User: Which surface does this 63-residue minibinder cover on its target, a DUF115 domain-containing protein from unclassified Candidatus Poseidoniales?
Target: MAGLIRRMVLRPTEVAILGAAVEADEVLRVLERPALLVAADGSAGVLSTLPDSTAERAWSRLACIVSDGDGGQGTIEAVKRGIPVFLHAHGDNFAEWASLLEIAAGSATPSPLVLTHQTPTTIPGMHNPGGFTDGDRAACVVRSMGVPNEAITMLGTRIDVVGRWSGVTDPDTKMQKLQWMDRVLRTLEINY
Starting binder: SDLIKKLMPAFAFNISDGGEDELDEFIENFLKNLAGESEEDKKFARKFLRALKKYLKKKWKNQ

Structure prediction before any mutation:
């Protein structure tokens, strides 16, 4: 964790948070800058859609994943690469967690796994709404490490559509959670 | 289900330098306290704790 925090704040580095609706061209544009990537949900899957050399540059910039464990092949690949994962714990996702733990244990260098189980951070005057998305949780995690708002770029974070990189989810339930995400991001004063 | 609340203390071993014996004692006591739970929940808890133990042993070896 100390190494992750140093990457994020000791160099004045842009942090681009990849949301579930992220497109490949958004990642390509960010890679023209010295930005770190943080992937919410299954959004690391967008990296597999890039040309091979560009994909490897993007993987080298991926600082961490923020997920509840239902992030699909992108999250699995990140764990195989030893990329830190912030796992949100809820009662429905322990099978996915067991699978990720086994993958991490099979790797030469297991991914650091960090539990998030209500909030990774408390925002003054804000209640934890419950049922929020990995996207706003990722913003909370990055802010909790000391990254200021002006260094955070939200990519592919939308309230009007269930993104391609969402896990297996009921669309109506996801749309409701996106309303809570909007409230969290507005409270954090993060533009998206 | 309440299973997440019951399993959360196991994650303290992820951030501790605790030994394998302490983890084994936690796992044994946790599984004993599941006696009244469904067989499905017991099977799941065993699978999860086995995976966690394997992960932590690998992590401790790499320290």
């Amino acid at each position: 964790m100390a190494g992750l925090i140093r990457r994020m704040v000791l160099r004045p580095t842009e942090v681009a948070i990849l949301g579930a609706a992220v497109e490949a061209d958004e990642v390509l544009r960010v890679l023209e800058r010295p930005a770190l990537l943080v992937a919410a949900d299954g959004s690391a899957g967008v990296l597999s859609t890039l040309p091979d050399s560009t994909a490897e540059r993007a993987w080298s910039r991926l600082a961490c994943i923020v997920s509840d464990g239902d992030g699909g092949q992108g999250t699995i690949e990140a764990v195989k690469r030893g990329i830190p994962v912030f796992l949100h714990a809820h009662g429905d996702n322990f099978a996915e967690w067991a699978s990720l733990l086994e993958i991490a244990a099979g790797s030469a260098t297991p991914s650091p796994l960090v539990l998030t189980h209500q909030t990774p951070t408390t925002i003054p005057g804000m209640h934890n709404p419950g049922g929020f998305t990995d996207g706003d949780r990722a913003a909370c995690v990055v802010r909790s490490m000391g990254v200021p708002n002006e260094a955070i770029t939200m990519l592919g974070t939308r309230i009007d559509v269930v993104g391609r990189w969402s896990g297996v989810t009921d669309p109506d339930t996801k749309m409701q959670k996106l309303q809570w995400m909007d409230r969290v991001l507005r409270t954090l004063e993060i533009n998206y | 289900s309440d299973l997440i609340k019951k399993l959360m203390p196991a994650f303290a071993f992820n951030i501790s330098d605790g030994g394998e014996d302490e983890l084994d004692e936690f796992i044994e006591n946790f599984l004993k306290n599941l006696a009244g739970e469904s067989e499905e929940d017991k099977k799941f808890a065993r699978k999860f704790l086995r995976a966690l133990k394997k992960y932590l042993k690998k992590k401790w070896k790499n320290q």

Model: Binder helices 1 and 3 cover a target helix bearing F94, W97 and L101, the neighboring strand residues A89, L113 and L115, and loops around G91 and P110. Every structure and binding effect here is computed, not measured.

User: Binder K58 lies against target A105, A108 and P110 and hydrogen-bonds to the S107 backbone. How would a K58T mutant fare against the starting design?

Model: Likely on par, so the lysine stays. Threonine still touches A105 and P110 and bonds to the A105 backbone instead, which may make up for its shorter reach.

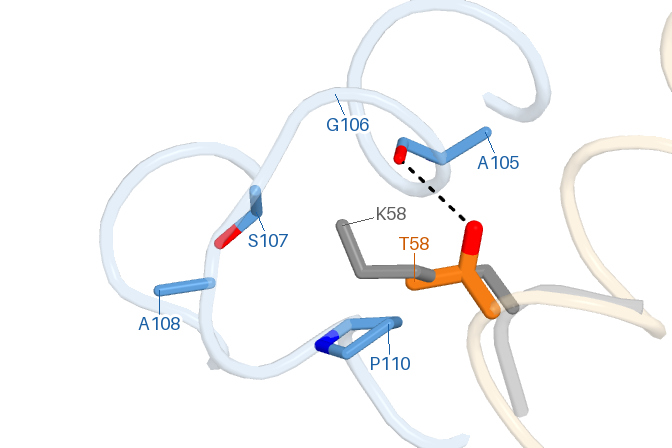
K58T near target A105, S107, A108 and P110, with the old side chain gray, the new one orange and target residues blue. Throughout, dashed lines are the polar contacts of just the one model drawn; the text counts only contacts that most of the models share.

User: Binder F44 rests on target A95. Would F44Y be an upgrade?

Model: No, a predicted downgrade. The mutant has no reliable pose, so contacts cannot explain it, but the added hydroxyl may be too bulky or polar for this spot.

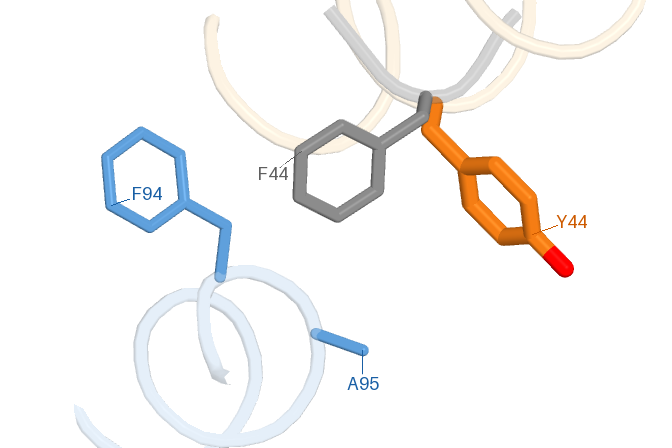
F44Y, overlaid on the earlier design's pose, near target F94 and A95.

User: Binder L3 grazes target F94, and binder F48 sits against W97 and L101. Describe how a mutant with L3V and F48Y binds.

Model: It is predicted to bind more weakly than the starting design, and its placement is uncertain. A hydroxyl among those nonpolar target residues could be costly, but either swap may be responsible.

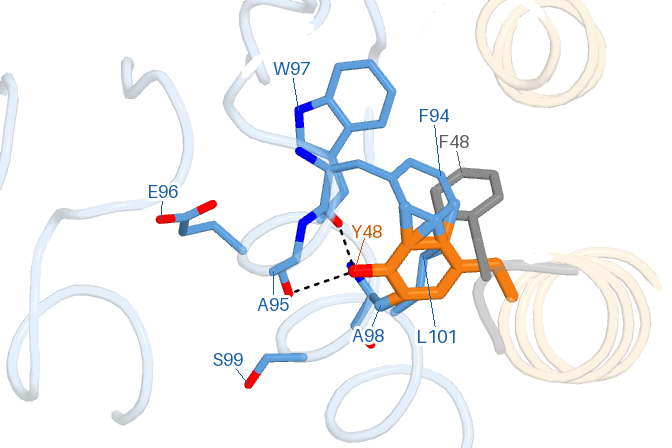
F48Y near target F94, W97, A98 and L101.

User: Binder N62 hydrogen-bonds to the target's A108 backbone. How does N62G alter the interaction?

Model: The predicted interaction is essentially unaltered, and N62 stays. Glycine makes no lasting contact, suggesting that this bond at the helix's end contributes little.

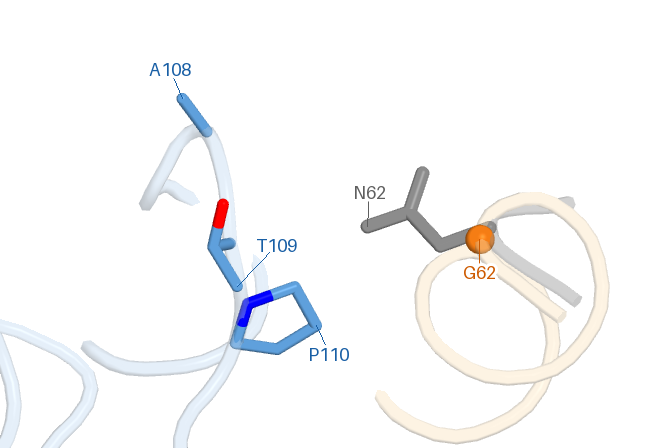
N62G near target A108, T109 and P110.

User: Binder Y55 contacts target L101, A104, P110 and L113 and bonds to the backbones of S111 and L113. What would you expect from Y55F?

Model: Expect weaker binding, likely, with no dependable pose. The swap removes only the hydroxyl, so that group probably anchors the ring to the target's backbone.

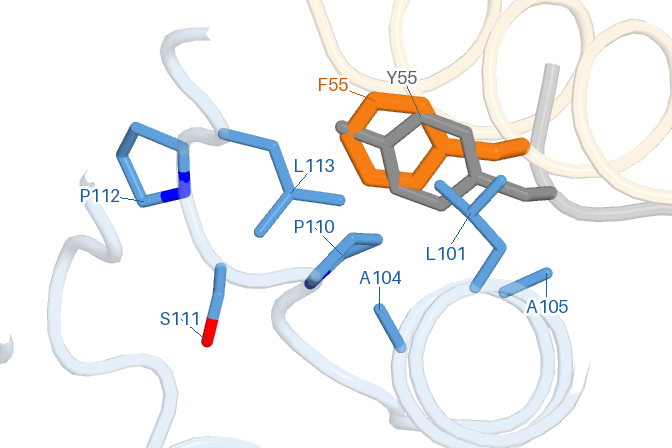
Y55F near target L101, A104, P110, S111 and L113.

User: Binder K59 only brushes target P110. How would K59W fare?

Model: Likely better, making this the best design so far. Tryptophan lies against P110 and P112, and binder N62 also reaches P110, although Y55 loses its bond to L113. Proline rings offer good surfaces for a broad aromatic side chain, which may explain the gain.

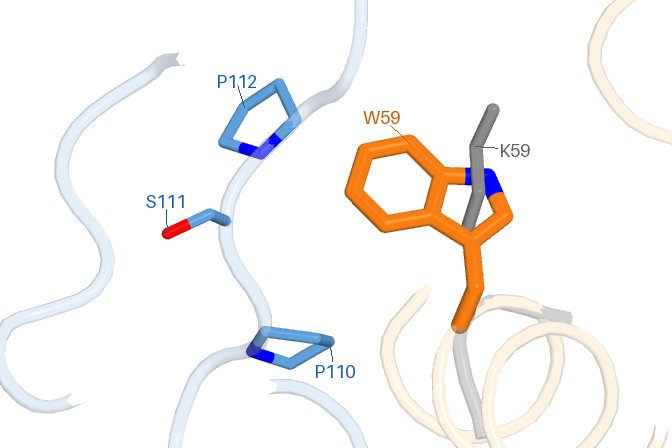
K59W near target P110, S111 and P112.

User: In that design, binder M8 touches target A89, F94, W97 and M126, binder N14 has no stable contact, and binder I15 meets L115. Would M8Y, N14L and I15L together be an upgrade?

Model: Yes, a predicted upgrade, and all three carry forward. Y8 keeps methionine's contacts, adds G91 and hydrogen-bonds to the backbone and side chain of N93. L14 makes no lasting contact, and L15 still meets L115. Elsewhere, binder F11 gains L113, while F48 and L52 lose L101. Tyrosine seems suited to a nonpolar site with a polar rim, but its share of the gain is not isolated.

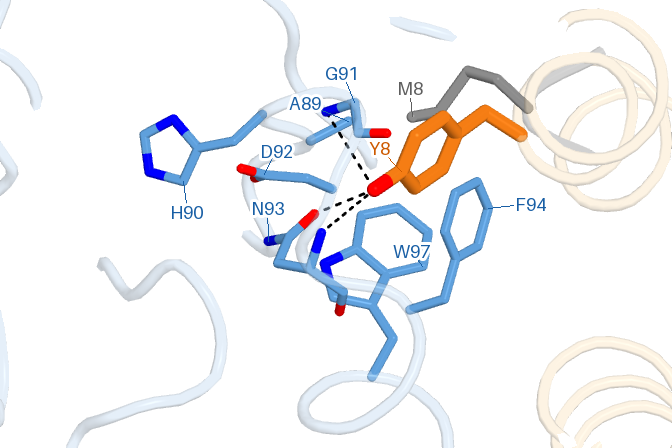
M8Y near target A89, G91, N93, F94 and W97.

User: Binder I4 leans on target F94. Describe how I4S binds compared with the best design so far.

Model: It binds more weakly in the prediction. Serine still touches F94 and bonds to the G91 backbone, and several other contacts shift. The new bond probably cannot repay the loss of isoleucine's larger nonpolar surface.

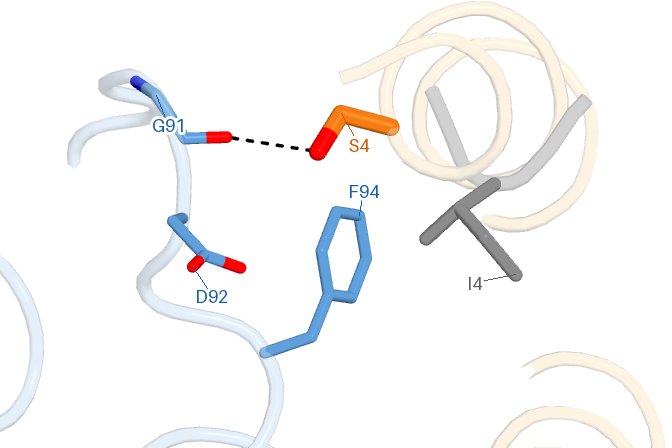
I4S near target G91, D92 and F94.

User: Binder L7 also rests on target F94. How does L7Q alter the interaction?

Model: The predicted interaction is greatly diminished, and no convincing pose emerges. A polar amide is presumably a poor substitute for leucine against that aromatic ring.

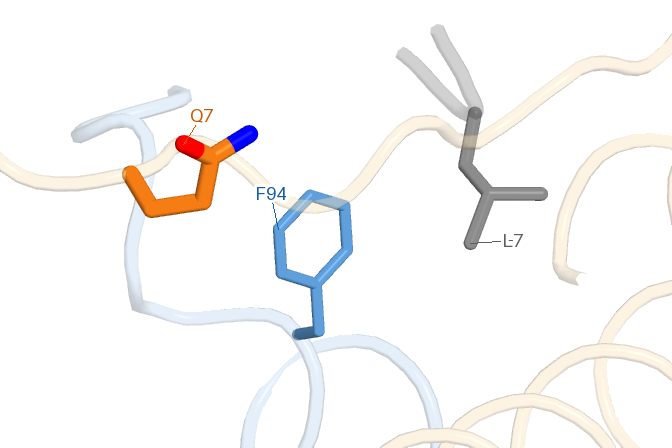
L7Q, overlaid on the earlier design's pose, near target F94.

User: Binder F44 now makes only glancing contact with target A95. What would you expect from F44I?

Model: Expect much stronger binding, probably, and this becomes the best design so far. Isoleucine settles against F94, and binder Y8 gains a bond to the D92 backbone. Given the tyrosine result, a compact aliphatic side chain seems to fit here better than a ring.

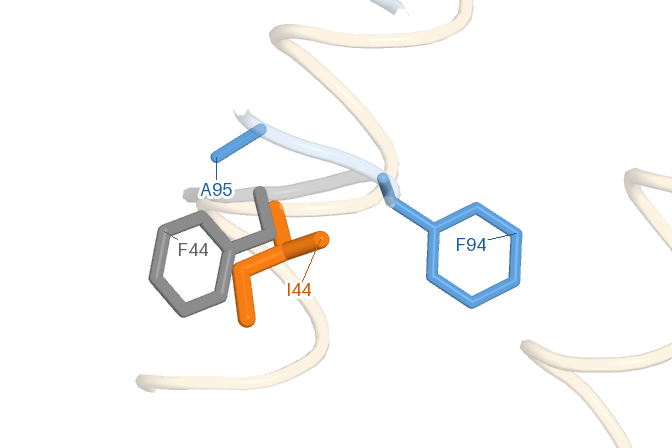
F44I near target F94 and A95.

User: Binder S16 has no consistent target contact, and binder L52 just skims target L101. How would S16N with L52A fare?

Model: Likely better, so both join the best design so far. N16 hydrogen-bonds to the target's G125 backbone, A52 still skims L101, and binder A51 loses its L101 contact. Asparagine's extra reach may help, though the two swaps cannot be credited separately.

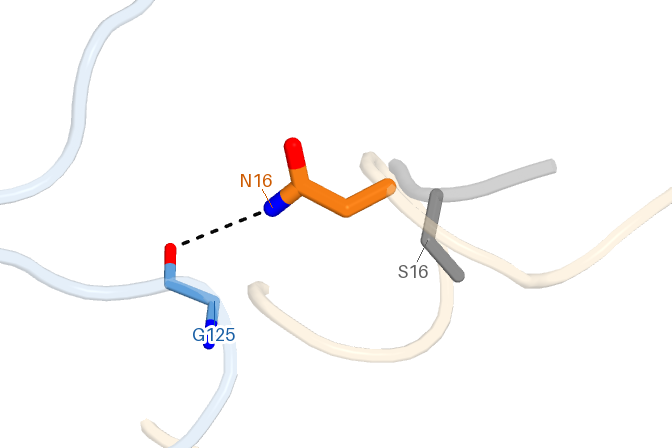
S16N near target G125.

User: Binder L15 sits against target L115. Would L15V be an upgrade?

Model: No, a predicted downgrade. Valine has no steady hold on the target, though binder W59 picks up contact with P110. Both isoleucine and leucine reach L115, so valine is probably too short.

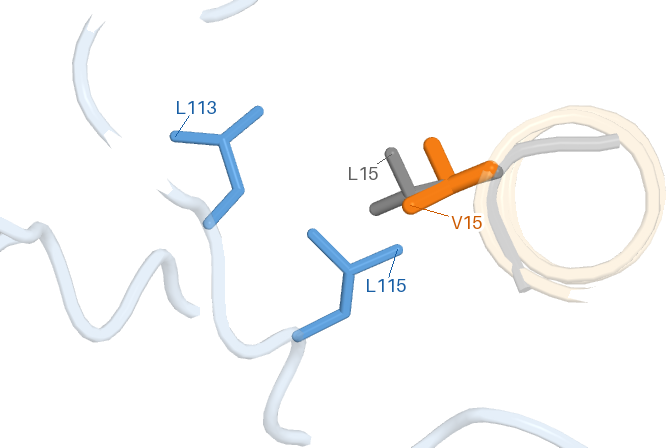
L15V near target L113 and L115.

User: Binder Y8 touches target A89, G91, F94, W97 and M126 and now bonds to G91, D92 and N93. Binder N62 rests on P110. Describe how Y8L with N62R binds.

Model: It is predicted to bind far more weakly than the best design so far. L8 keeps A89, W97 and M126 but loses G91, F94 and all of tyrosine's hydrogen bonds. R62 keeps P110 and adds bonds to T109 and the A108 backbone, while other contacts shift. Losing the ring and its hydroxyl is the likelier cause, though arginine may contribute.

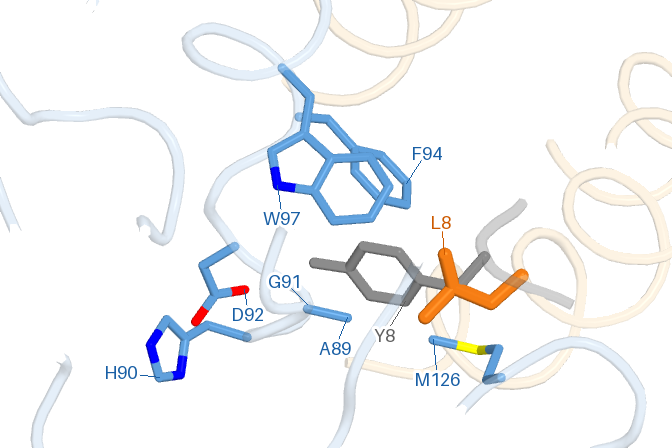
Y8L near target A89, G91, D92, F94, W97 and M126.

User: Binder Y8 has those same contacts, binder K47 touches target A98, and K58 holds A105, A108, P110 and the S107 backbone. How do Y8F, K47R and K58Q together alter the interaction?

Model: The predicted interaction is about the same, so none is kept. F8 retains most of the packing without hydrogen bonds. R47 adds a bond to S99 and a salt bridge to E102, while Q58 touches A105 and P110 and bonds to the S107 and A108 backbones. Either the ring at position 8 matters more than its hydroxyl, or the new polar contacts offset the loss.

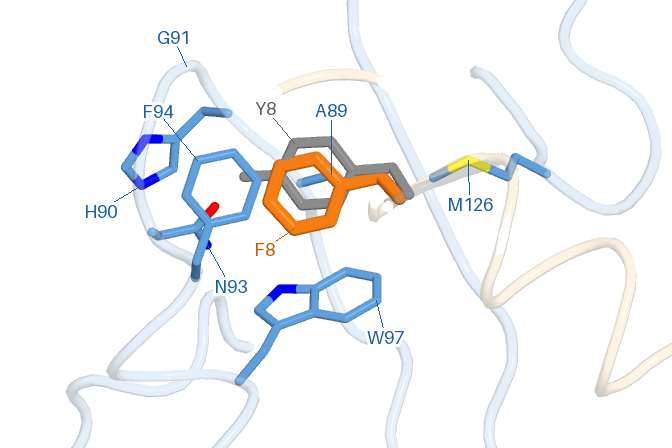
Y8F near target A89, G91, N93, F94, W97 and M126.

User: Binder F11 nestles against target W97, L101, L113 and L115, and K58 still lies along A105, S107, A108 and P110. What would you expect from F11H with K58N?

Model: Expect much weaker binding, likely, with no trustworthy pose. Position 58 appears to tolerate threonine and glutamine, so suspicion falls on placing polar histidine in a hydrophobic patch. Asparagine's effect is not isolated, however.

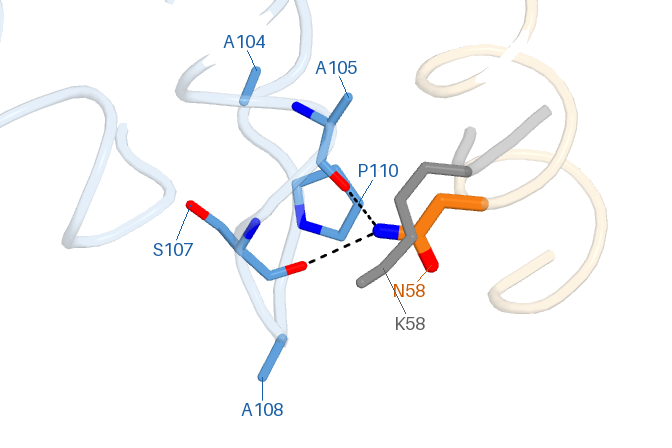
K58N near target A105, S107, A108 and P110.

User: Which design is best overall?

Model: The one carrying M8Y, N14L, I15L, S16N, F44I, L52A and K59W. It is predicted to bind far better than the start, with a confidently modelled interface.
Its sequence: SDLIKKLYPAFAFLLNDGGEDELDEFIENFLKNLAGESEEDKKIARKFLRAAKKYLKKWWKNQ

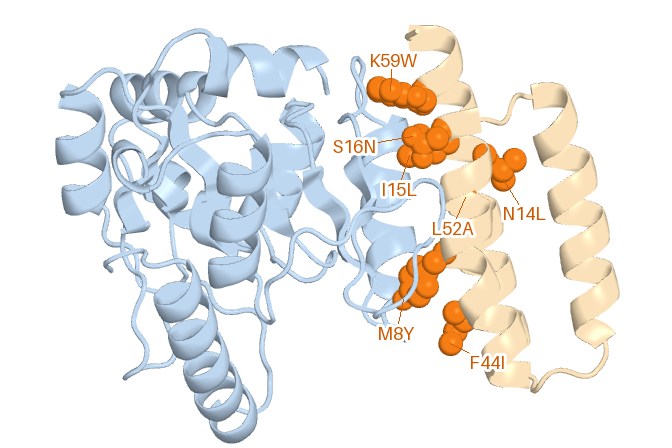
The whole final complex, with the target pale blue, the binder pale orange and side chains that differ from the start as orange spheres.

User: What does this target want from a binder?

Model: The predictions favor nonpolar cover for target F94, supplied by binder I4, L7 and a compact I44. They favor an aromatic ring at binder position 8, with tyrosine also bonding to the target's G91 to N93 loop. Binder F11 and F48 cover W97, and position 15 needs enough length to reach L115, though the evidence for 8, 11 and 48 comes from combined swaps.

Along the target's proline-bearing loop, they favor binder Y55, whose hydroxyl likely holds the S111 backbone, and a broad W59 against P112. N16 may add a useful bond to G125, while positions 58 and 62 seem more forgiving.

They argue against polar side chains at 4, 7 and probably 11, tyrosine at 44 and perhaps 48, valine at 15 and phenylalanine at 55. On this surface, an extra hydrogen bond seems a poor trade for hydrophobic packing.